Designing a minibinder against a DUF669 domain-containing protein

The target is a DUF669 domain-containing protein: MTEKNTEAFGWDDPIEKGAEFMLLPEGTATFEVLKIERARKEMGKLGTCNVALLSLLVTSDETGESATFVENLPLHRKTQFKLFQFFSSIGMRQHGNDEPFVPNWGKVVGTTGACKIGIREWKGKDGEPHKSNEVVKYLDPPTEADVQNLSF

The starting binder is: MTPEERWAIDYMKENKMTKYDLYRLVQKVMDEDSEEADALFDVATDILNELETEEDLQKFFKKYQ

Modelled complex:
């Protein structure tokens, strides 16, 4: 469904700062991976490392509102828990499987999953506090007991 | 265990941090430049890599003296 004048816009249109009304509430959400890009970035305490840049369409379970998030997945051992969570959330890894796996990066776009989102505060160049959404945690598909309950 | 690691664990226990709080903590301190931020980052990432559930975290906090 597309609204020509208010909800619909081109995929290159800017997302405006007035998005404080577009800030999704903290809580559970669903996401679809719109895009993944490879980058090499300075990632704070991780140093410079390879990063998968995810563009996610995130829809709040609470409000049904959607927003596009840009999320980093650093390829670094200290944060590999986030990689495991992400790939579990899109069904490419089973929860609790601690064996090494090689991600199929080529099949990530278009996948969906669940996550918990939050709001973080930060100071911009103007010194004023700003709020933006972030993915806090990627969630497994069906419950932690899904091995016993895979029969859906 | 280093004194910095002990301090970080004590900080997390004192603040009654859940795994959700640790995910947020890692993201918050990633860009902070201090010995405290370094210790929190190192311990929180180790916990999140090794402990899968909230129950495991709470057991870890109870077991740690």
């Amino acid at each position: 469904m597309t609204e020509k004048n208010t909800e619909a816009f081109g995929w290159d249109d800017p997302i405006e700062k007035g998005a404080e009304f577009m800030l999704l509430p903290e809580g559970t959400a669903t996401f679809e991976v719109l895009k993944i890009e490879r980058a090499r970035k300075e990632m704070g305490k991780l140093g410079t490392c390879n990063v998968a840049l995810l563009s996610l369409l995130v829809t709040s379970d609470e409000t049904g509102e959607s927003a596009t998030f840009v999320e980093n997945l650093p390829l670094h051992r200290k944060t590999q828990f986030k990689l495991f969570q992400f790939f579990s959330s899109i069904g490419m890894r089973q929860h609790g499987n601690d064996e090494p796996f090689v991600p199929n990066w080529g099949k990530v776009v278009g996948t969906t999953g669940a996550c918990k989102i939050g709001i973080r505060e930060w100071k911009g160049k103007d010194g004023e506090p700003h709020k933006s959404n972030e993915v806090v945690k990627y969630l497994d598909p069906p419950t932690e007991a899904d091995v016993q309950n895979l029969s859906f | 265990m280093t004194p910095e690691e002990r301090w970080a664990i004590d900080y997390m226990k004192e603040n009654k941090m859940t795994k959700y709080d640790l995910y947020r903590l890692v993201q918050k301190v990633m860009d902070e430049d201090s010995e405290e931020a370094d210790a929190l980052f190192d311990v929180a990432t180790d916990i999140l890599n090794e402990l899968e559930t909230e129950e495991d975290l709470q057991k870890f906090f109870k077991k740690y003296q």

All structures and outcomes here are computed predictions rather than measurements, and real binding may differ.

Problem: The first trial makes the replacement Asn49→Asp in the binder's third helix. Keep or toss, as far as binding goes?

Solution: Toss; predicted binding worsens. Asn49 hydrogen-bonds to the backbone of target Arg77, Lys78 and Phe81 and rests against that phenylalanine, whereas Asp49 only grazes target Gln80 and Phe81. Aspartate has much the same shape, but it is charged and lacks the amide's hydrogen-bond donor, which probably makes it a poorer partner for this stretch of backbone. The starting design remains the baseline.

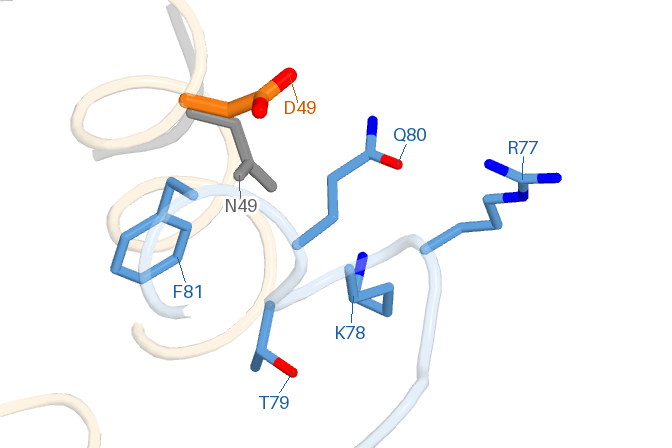
Binder Asn49→Asp, with the old side chain in gray, the new one in orange and target residues Arg77 through Phe81 in blue. The close-ups each come from a single predicted structure, whose polar contacts are dashed; only those that persist from model to model count as bonds in the text.

Problem: Could Lys13→Arg, in the binder's first helix, weaken the interaction with the target?

Solution: Unlikely; it is predicted to strengthen it. Both side chains are positive and neither makes lasting contact with the target, so the contacts do not explain the gain. Arg13 enters the baseline.

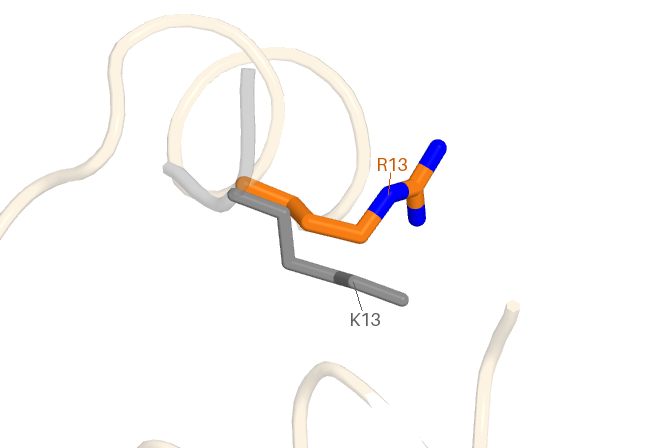
Binder Lys13→Arg, with no target residue near enough to draw.

Problem: Will Met30→Gln, in the second helix, let the binder engage the target more strongly?

Solution: No, less strongly, according to the prediction. Met30 lies against target Leu46 and shares a backbone hydrogen bond with target Lys45. Gln30 merely brushes target Gly44 and Lys45, and binder Gln27 loses its hydrogen bonds to target Lys82 and Glu134. A polar amide seems a poor substitute for methionine on this nonpolar patch, and Met30 stays.

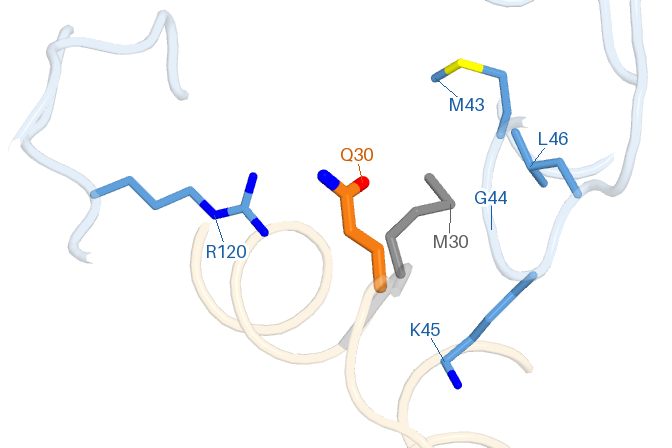
Binder Met30→Gln beside target Met43, Gly44, Lys45 and Leu46.

Problem: Report the expected binding outcome, relative to the baseline, of making Tyr23→His, Ala37→Leu, Phe41→Trp and Leu48→Met together in the binder's second and third helices.

Solution: Likely much impaired, and the binder can no longer be placed reliably on the target. In the baseline, Tyr23 contacts target Phe81, Gln85 and Lys137, and Leu48 also meets Phe81. Binder Phe41 lies across target Lys45, Leu46 and Lys78, while Ala37 hardly reaches that Lys45. Reshaping so much of the contact surface may spoil the fit, but no single replacement can be blamed. None is kept.

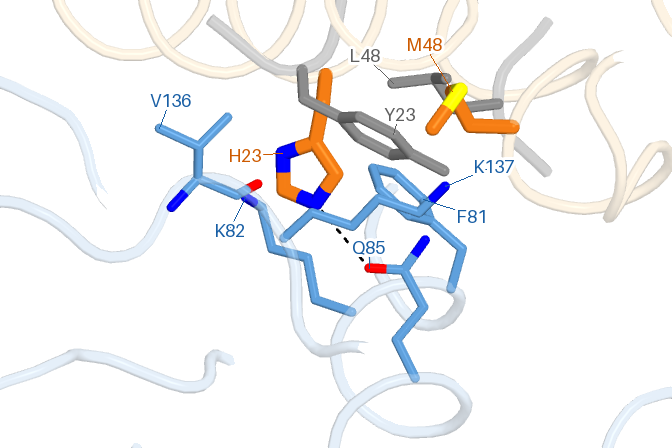
Binder Tyr23→His and Leu48→Met with target Phe81, Lys82, Gln85, Val136 and Lys137.

Problem: Gln27→Phe, in the binder's second helix: keep or toss?

Solution: Either; predicted binding is essentially unaffected. Hydrogen bonds to target Lys82 and Glu134 give way to ring contacts with target Thr79, Phe81 and Lys82. Binder Arg24 gains a salt bridge to target Glu134. Binder Tyr23 picks up target Lys82 and Val136 but loses its contact with Lys137 and its hydrogen bond to Gln85. Gains and losses appear to cancel, and the baseline retains Gln27.

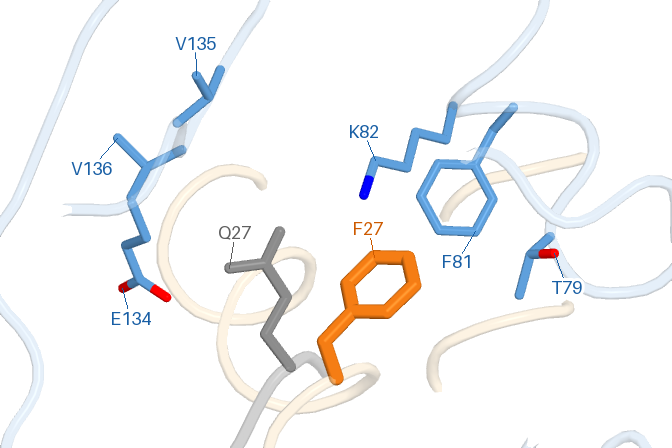
Binder Gln27→Phe among target Thr79, Phe81, Lys82 and Glu134.

Problem: With Arg13 now in the binder, could Asn49→Asp weaken the interaction?

Solution: Yes, it is again predicted to weaken it. The hydrogen bonds to the backbone of target Arg77, Lys78 and Phe81 disappear, leaving only faint contact with Gln80 and Phe81. This time binder Thr45 also loses touch with target Lys78. The repeat supports a preference for the neutral amide, so Asn49 stays.

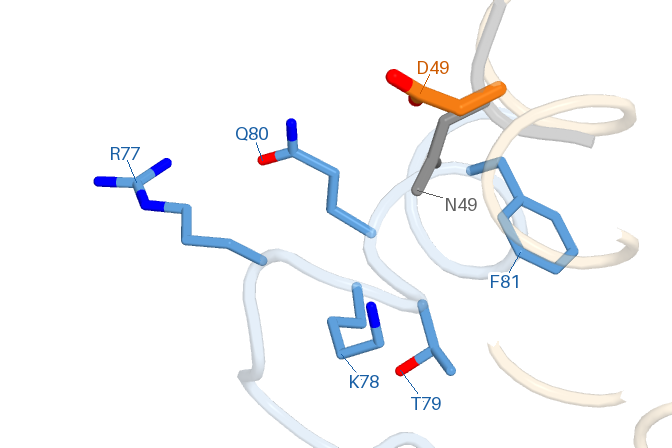
Binder Asn49→Asp alongside the target segment from Arg77 to Phe81.

Problem: Will Tyr20→Trp, Glu32→Leu, Asp38→Ala and Thr45→Ile, spread over the second and third helices and the loop between them, let the binder engage the target more strongly?

Solution: No, far less strongly in the prediction, which yields no dependable bound arrangement. Beforehand, Tyr20 sits against target Lys116 and Val136, and Thr45 against target Lys78 and Phe81. Target Lys45 is held by the backbone of binder Glu32 and by a salt bridge from binder Asp38. Alanine cannot form that bridge, which is one plausible cost, although the trial does not isolate it. The baseline stands.

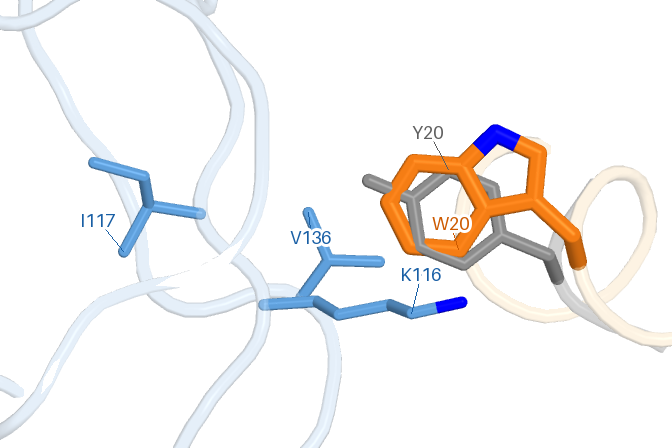
Binder Tyr20→Trp near target Lys116, Ile117 and Val136.

Problem: What binding outcome is expected from Leu48→Ile, in the binder's third helix?

Solution: Likely comparable to the baseline. Both isomers lean on target Phe81, suggesting that either nonpolar shape serves. Binder Tyr23 loses its close packing with target Gln85, and binder Asn49 its bonds to the backbone of target Arg77 and Phe81, so not every bond from that asparagine seems essential. Leu48 remains.

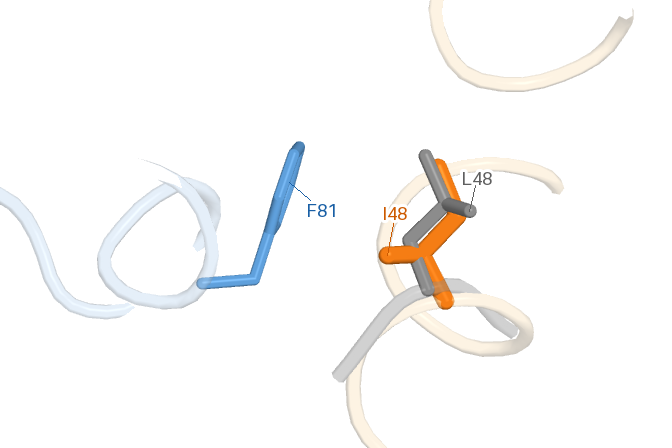
Binder Leu48→Ile next to target Phe81.

Problem: Asp31→Phe, at the end of the binder's second helix: keep or toss?

Solution: Keep; predicted binding improves. Asp31 scarcely reaches target Gly44, whereas Phe31 settles against both Met43 and Gly44. Glycine leaves its backbone accessible and methionine offers a pliable nonpolar surface, so a flat ring probably covers this spot better than a short carboxylate can. Phe31 joins the baseline.

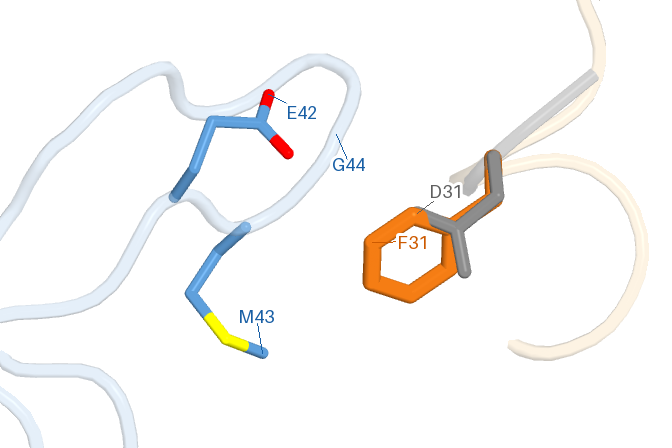
Binder Asp31→Phe with target Glu42, Met43 and Gly44.

Problem: Could Tyr23→Glu, in the binder's second helix, weaken the interaction with the target?

Solution: Unlikely; a stronger interaction is expected. Like the tyrosine, Glu23 contacts target Phe81 and Lys137 and hydrogen-bonds to target Gln85, and it adds salt bridges to target Lys82 and Lys137. The gain probably comes from putting a negative charge near these lysines while preserving the earlier contacts. Glu23 is carried forward.

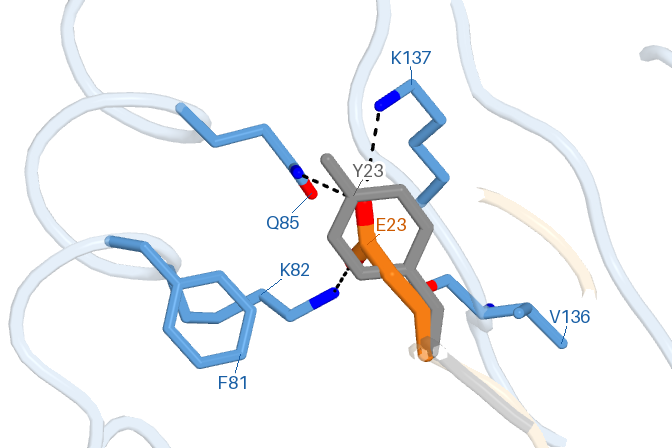
Binder Tyr23→Glu among target Phe81, Lys82, Gln85 and Lys137.

Problem: Will Arg24→Lys in the second helix, Glu32→Lys in the following loop, and Phe41→Asp and Thr45→Trp in the third helix let the binder engage the target more strongly?

Solution: No, predicted binding is much weaker, and the binder's placement becomes uncertain. In the baseline, Arg24 pairs with target Glu26 and touches target Val136, while the Glu32 backbone bonds to target Lys45. Phe41 covers target Lys45 and Leu46, and Thr45 meets target Lys78. Trading a ring for a charge, or crowding tryptophan into a threonine's space, could each do harm, but their effects cannot be separated here. The whole set is dropped.

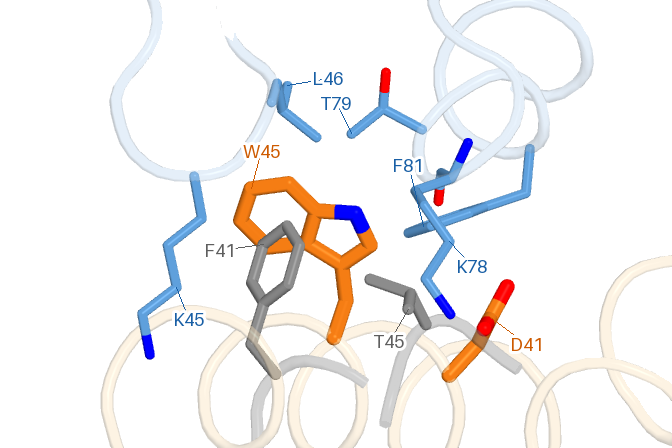
Binder Thr45→Trp and Phe41→Asp with target Lys45, Leu46, Lys78, Thr79 and Phe81.

Problem: Report the expected binding outcome of the single binder replacement Phe41→Arg.

Solution: Likely severely impaired relative to the baseline. Phe41 rests on target Lys45 and Leu46, and with arginine no trustworthy complex emerges. The replacement removes a nonpolar ring and brings positive charge toward target Lys45 and Lys78, either of which could account for the loss. This trial does isolate position 41 as a sensitive one, and Phe41 stays.

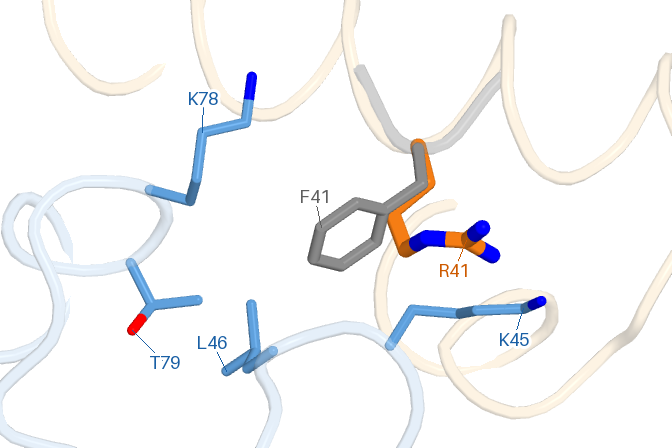
Binder Phe41→Arg beside target Lys45, Leu46, Lys78 and Thr79.

Problem: Lys16→Gly, in the loop after the binder's first helix: keep or toss?

Solution: Either; computed binding is about the same. Neither residue engages the target consistently, which may be why losing a charge and loosening the backbone matter so little. The baseline keeps Lys16.

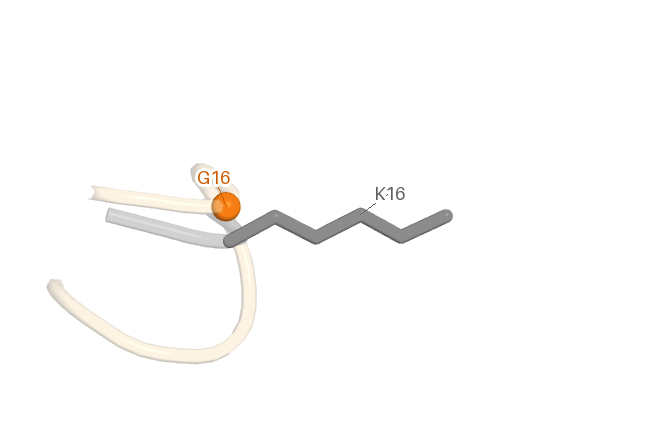
Binder Lys16→Gly, too far from the target for any of its residues to appear.

Problem: Could Glu32→Lys alone, in the loop after the binder's second helix, weaken the interaction?

Solution: Unlikely; it is expected to stay similar. Both residues hydrogen-bond to target Lys45 through their own backbone, which probably explains why even a charge reversal is tolerated. Glu32 remains in place.

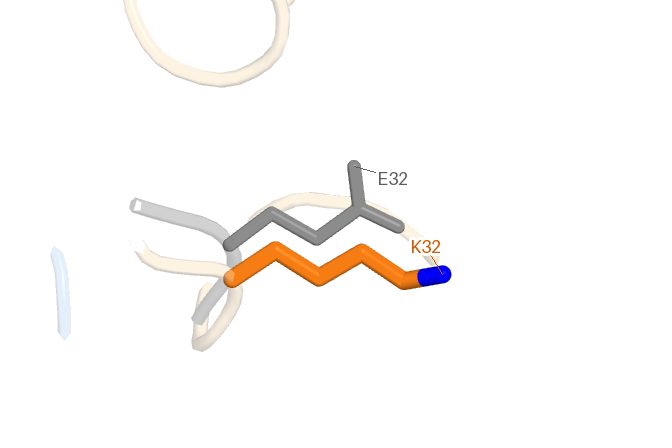
Binder Glu32→Lys, with no target residue within drawing range.

Problem: Will Glu23→Ser, Ser34→Tyr, Phe41→Tyr and Glu52→Asn together let the binder engage the target more strongly?

Solution: No, the modelled engagement is far weaker. Ser23 touches only target Val136, giving up the salt bridges to Lys82 and Lys137, the hydrogen bond to Gln85 and the contact with Phe81. Tyr41 still covers target Lys45 and Leu46 and also reaches Lys78. In the binder's loops, position 34 loses a glancing contact with target Lys45, and position 52 no longer puts a negative charge near target Asp98.

Elsewhere, binder Gln27 gains a hydrogen bond to target Lys82, while binder Tyr20 and Asn49 let go of target Lys137 and Arg77, respectively. Losing the Glu23 network is a plausible cause, though unproven among simultaneous changes. None is adopted.

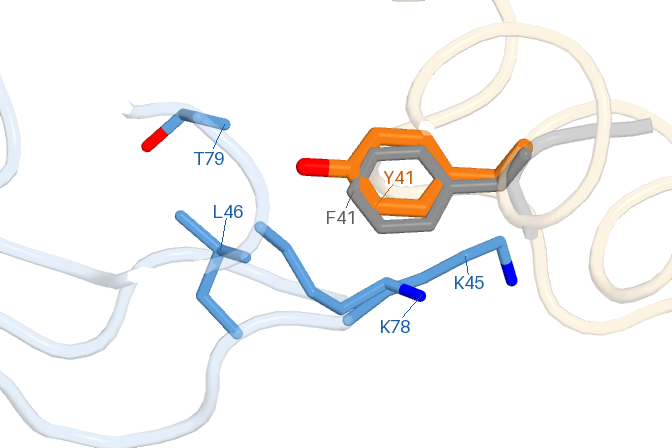
Binder Phe41→Tyr near target Lys45, Leu46, Lys78 and Thr79.

Problem: How is binding expected to compare with the baseline after Glu32→Asp in the binder?

Solution: Likely comparable. The shorter acid preserves the backbone hydrogen bond to target Lys45, just as lysine does, again suggesting that the main chain does the work here. The baseline is unchanged.

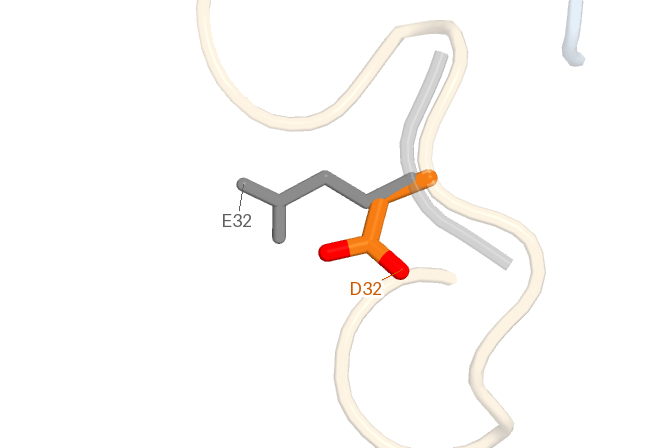
Binder Glu32→Asp, with no target residue close enough to show.

Problem: Gln27→Pro in the binder's second helix, Glu35→Lys in its third, and Glu54→Asp and Asp56→Glu in its fourth: keep or toss?

Solution: Keep; predicted binding improves. In this baseline Gln27 hydrogen-bonds to target Glu134 and the backbone of Val135, whereas Pro27 only skims Glu134. Binder positions 35, 54 and 56 have no persistent target partner before or after. Binder Phe41 gains contact with target Lys78, but binder Glu23 loses its salt bridge to target Lys137, and Asn49 its bond to target Arg77.

These contacts do not readily explain the gain, especially as proline usually strains a helix. No one replacement earns the credit, and all four enter the baseline.

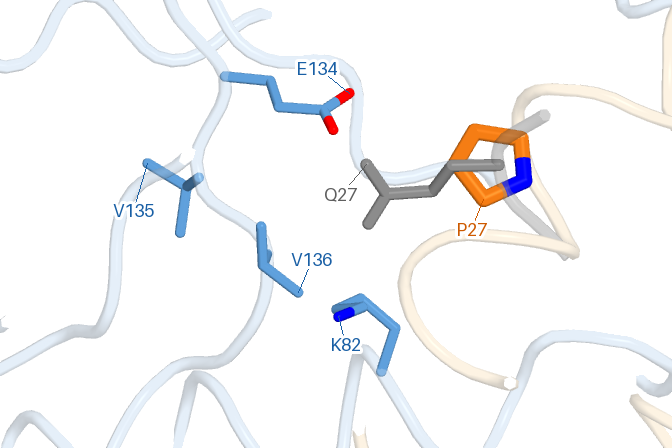
Binder Gln27→Pro with target Lys82, Glu134, Val135 and Val136.

Problem: Could Phe31→Tyr, at the end of the binder's second helix, weaken the interaction?

Solution: Unlikely; the predicted strength stays similar. Either ring lies against target Met43 and Gly44, so the aromatic surface seems to matter more than the hydroxyl. Binder Asn49 regains its bond to the backbone of target Arg77, while binder Glu52 loses a hydrogen bond to target His95. Phe31 is retained.

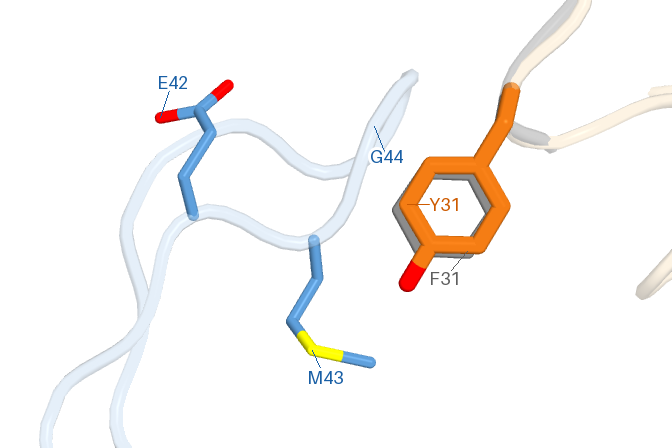
Binder Phe31→Tyr beside target Glu42, Met43 and Gly44.

Problem: Will Glu23→Tyr, Met30→Gln, Glu32→Asp and Thr45→Phe together let the binder engage the target more strongly?

Solution: No, far less strongly by prediction, with no credible docking left to inspect. In the baseline, Glu23 engages target Phe81, Lys82 and Gln85, and Met30 nestles against target Met43 and Leu46. The backbones of binder Met30 and Glu32 bond to target Lys45, and Thr45 touches target Lys78. Earlier single trials disfavor Tyr23 and Gln30, and a bulky Phe45 may add crowding, but their shares here are unknown. The baseline holds.

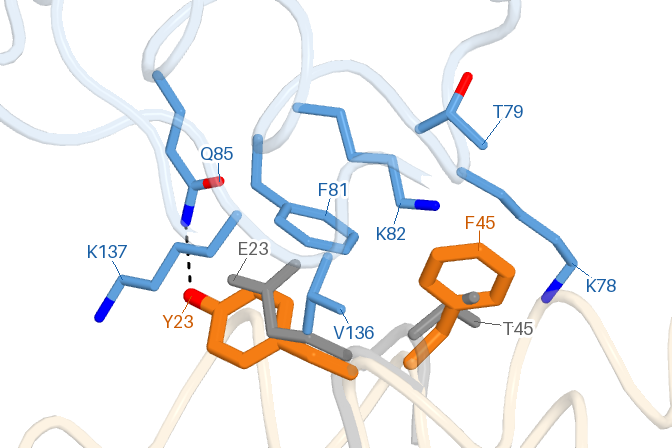
Binder Glu23→Tyr and Thr45→Phe among target Lys78, Phe81, Lys82, Gln85 and Lys137.

The best design overall carries Lys13→Arg, Tyr23→Glu, Gln27→Pro, Asp31→Phe, Glu35→Lys, Glu54→Asp and Asp56→Glu. It is predicted to bind far better than the starting design, and its interface is modelled with confidence.

Its sequence is: MTPEERWAIDYMRENKMTKYDLERLVPKVMFEDSKEADALFDVATDILNELETDEELQKFFKKYQ

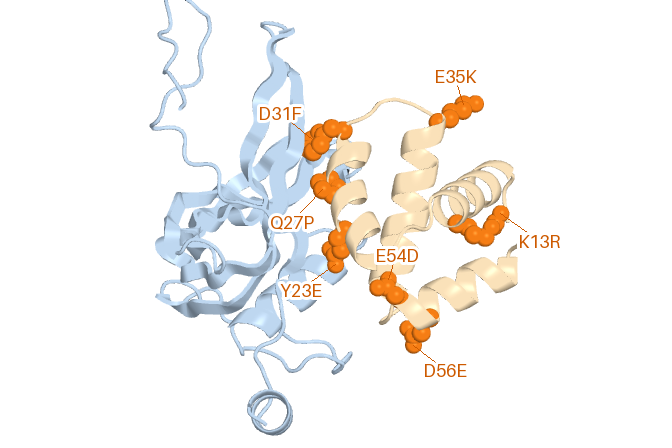
The whole final complex, with the target in pale blue, the binder in pale orange and the side chains that differ from the start as orange spheres.

What, then, does this target want from a binder? Along target Met43 to Leu46, the predictions favor nonpolar and aromatic side chains: methionine at binder position 30, phenylalanine or tyrosine at 31, and phenylalanine at 41. Opposite the target's lysines they favor acids. The clearest case is binder Glu23 with target Lys82. Binder Asp38 and Asp42 likewise pair with target Lys45 and Lys78, though neither is tested alone.

Around target Phe81, the predictions favor leucine or isoleucine at binder position 48 and asparagine at 49, whose neutral amide can bond to the target's backbone. Binder Tyr20 against target Lys116 and Val136, Arg24 with target Glu26, Thr45 against target Lys78, and Glu52 with target His95 complete the modelled interface, with their individual worth untested. Binder position 32 works through its backbone and accepts either charge, and position 27 does not appear to need its hydrogen bonds.

The predictions argue against aspartate at binder position 49, glutamine at 30 and, above all, arginine at 41. They also disfavor replacing several interface residues at once, since every such trial here sharply reduces expected binding.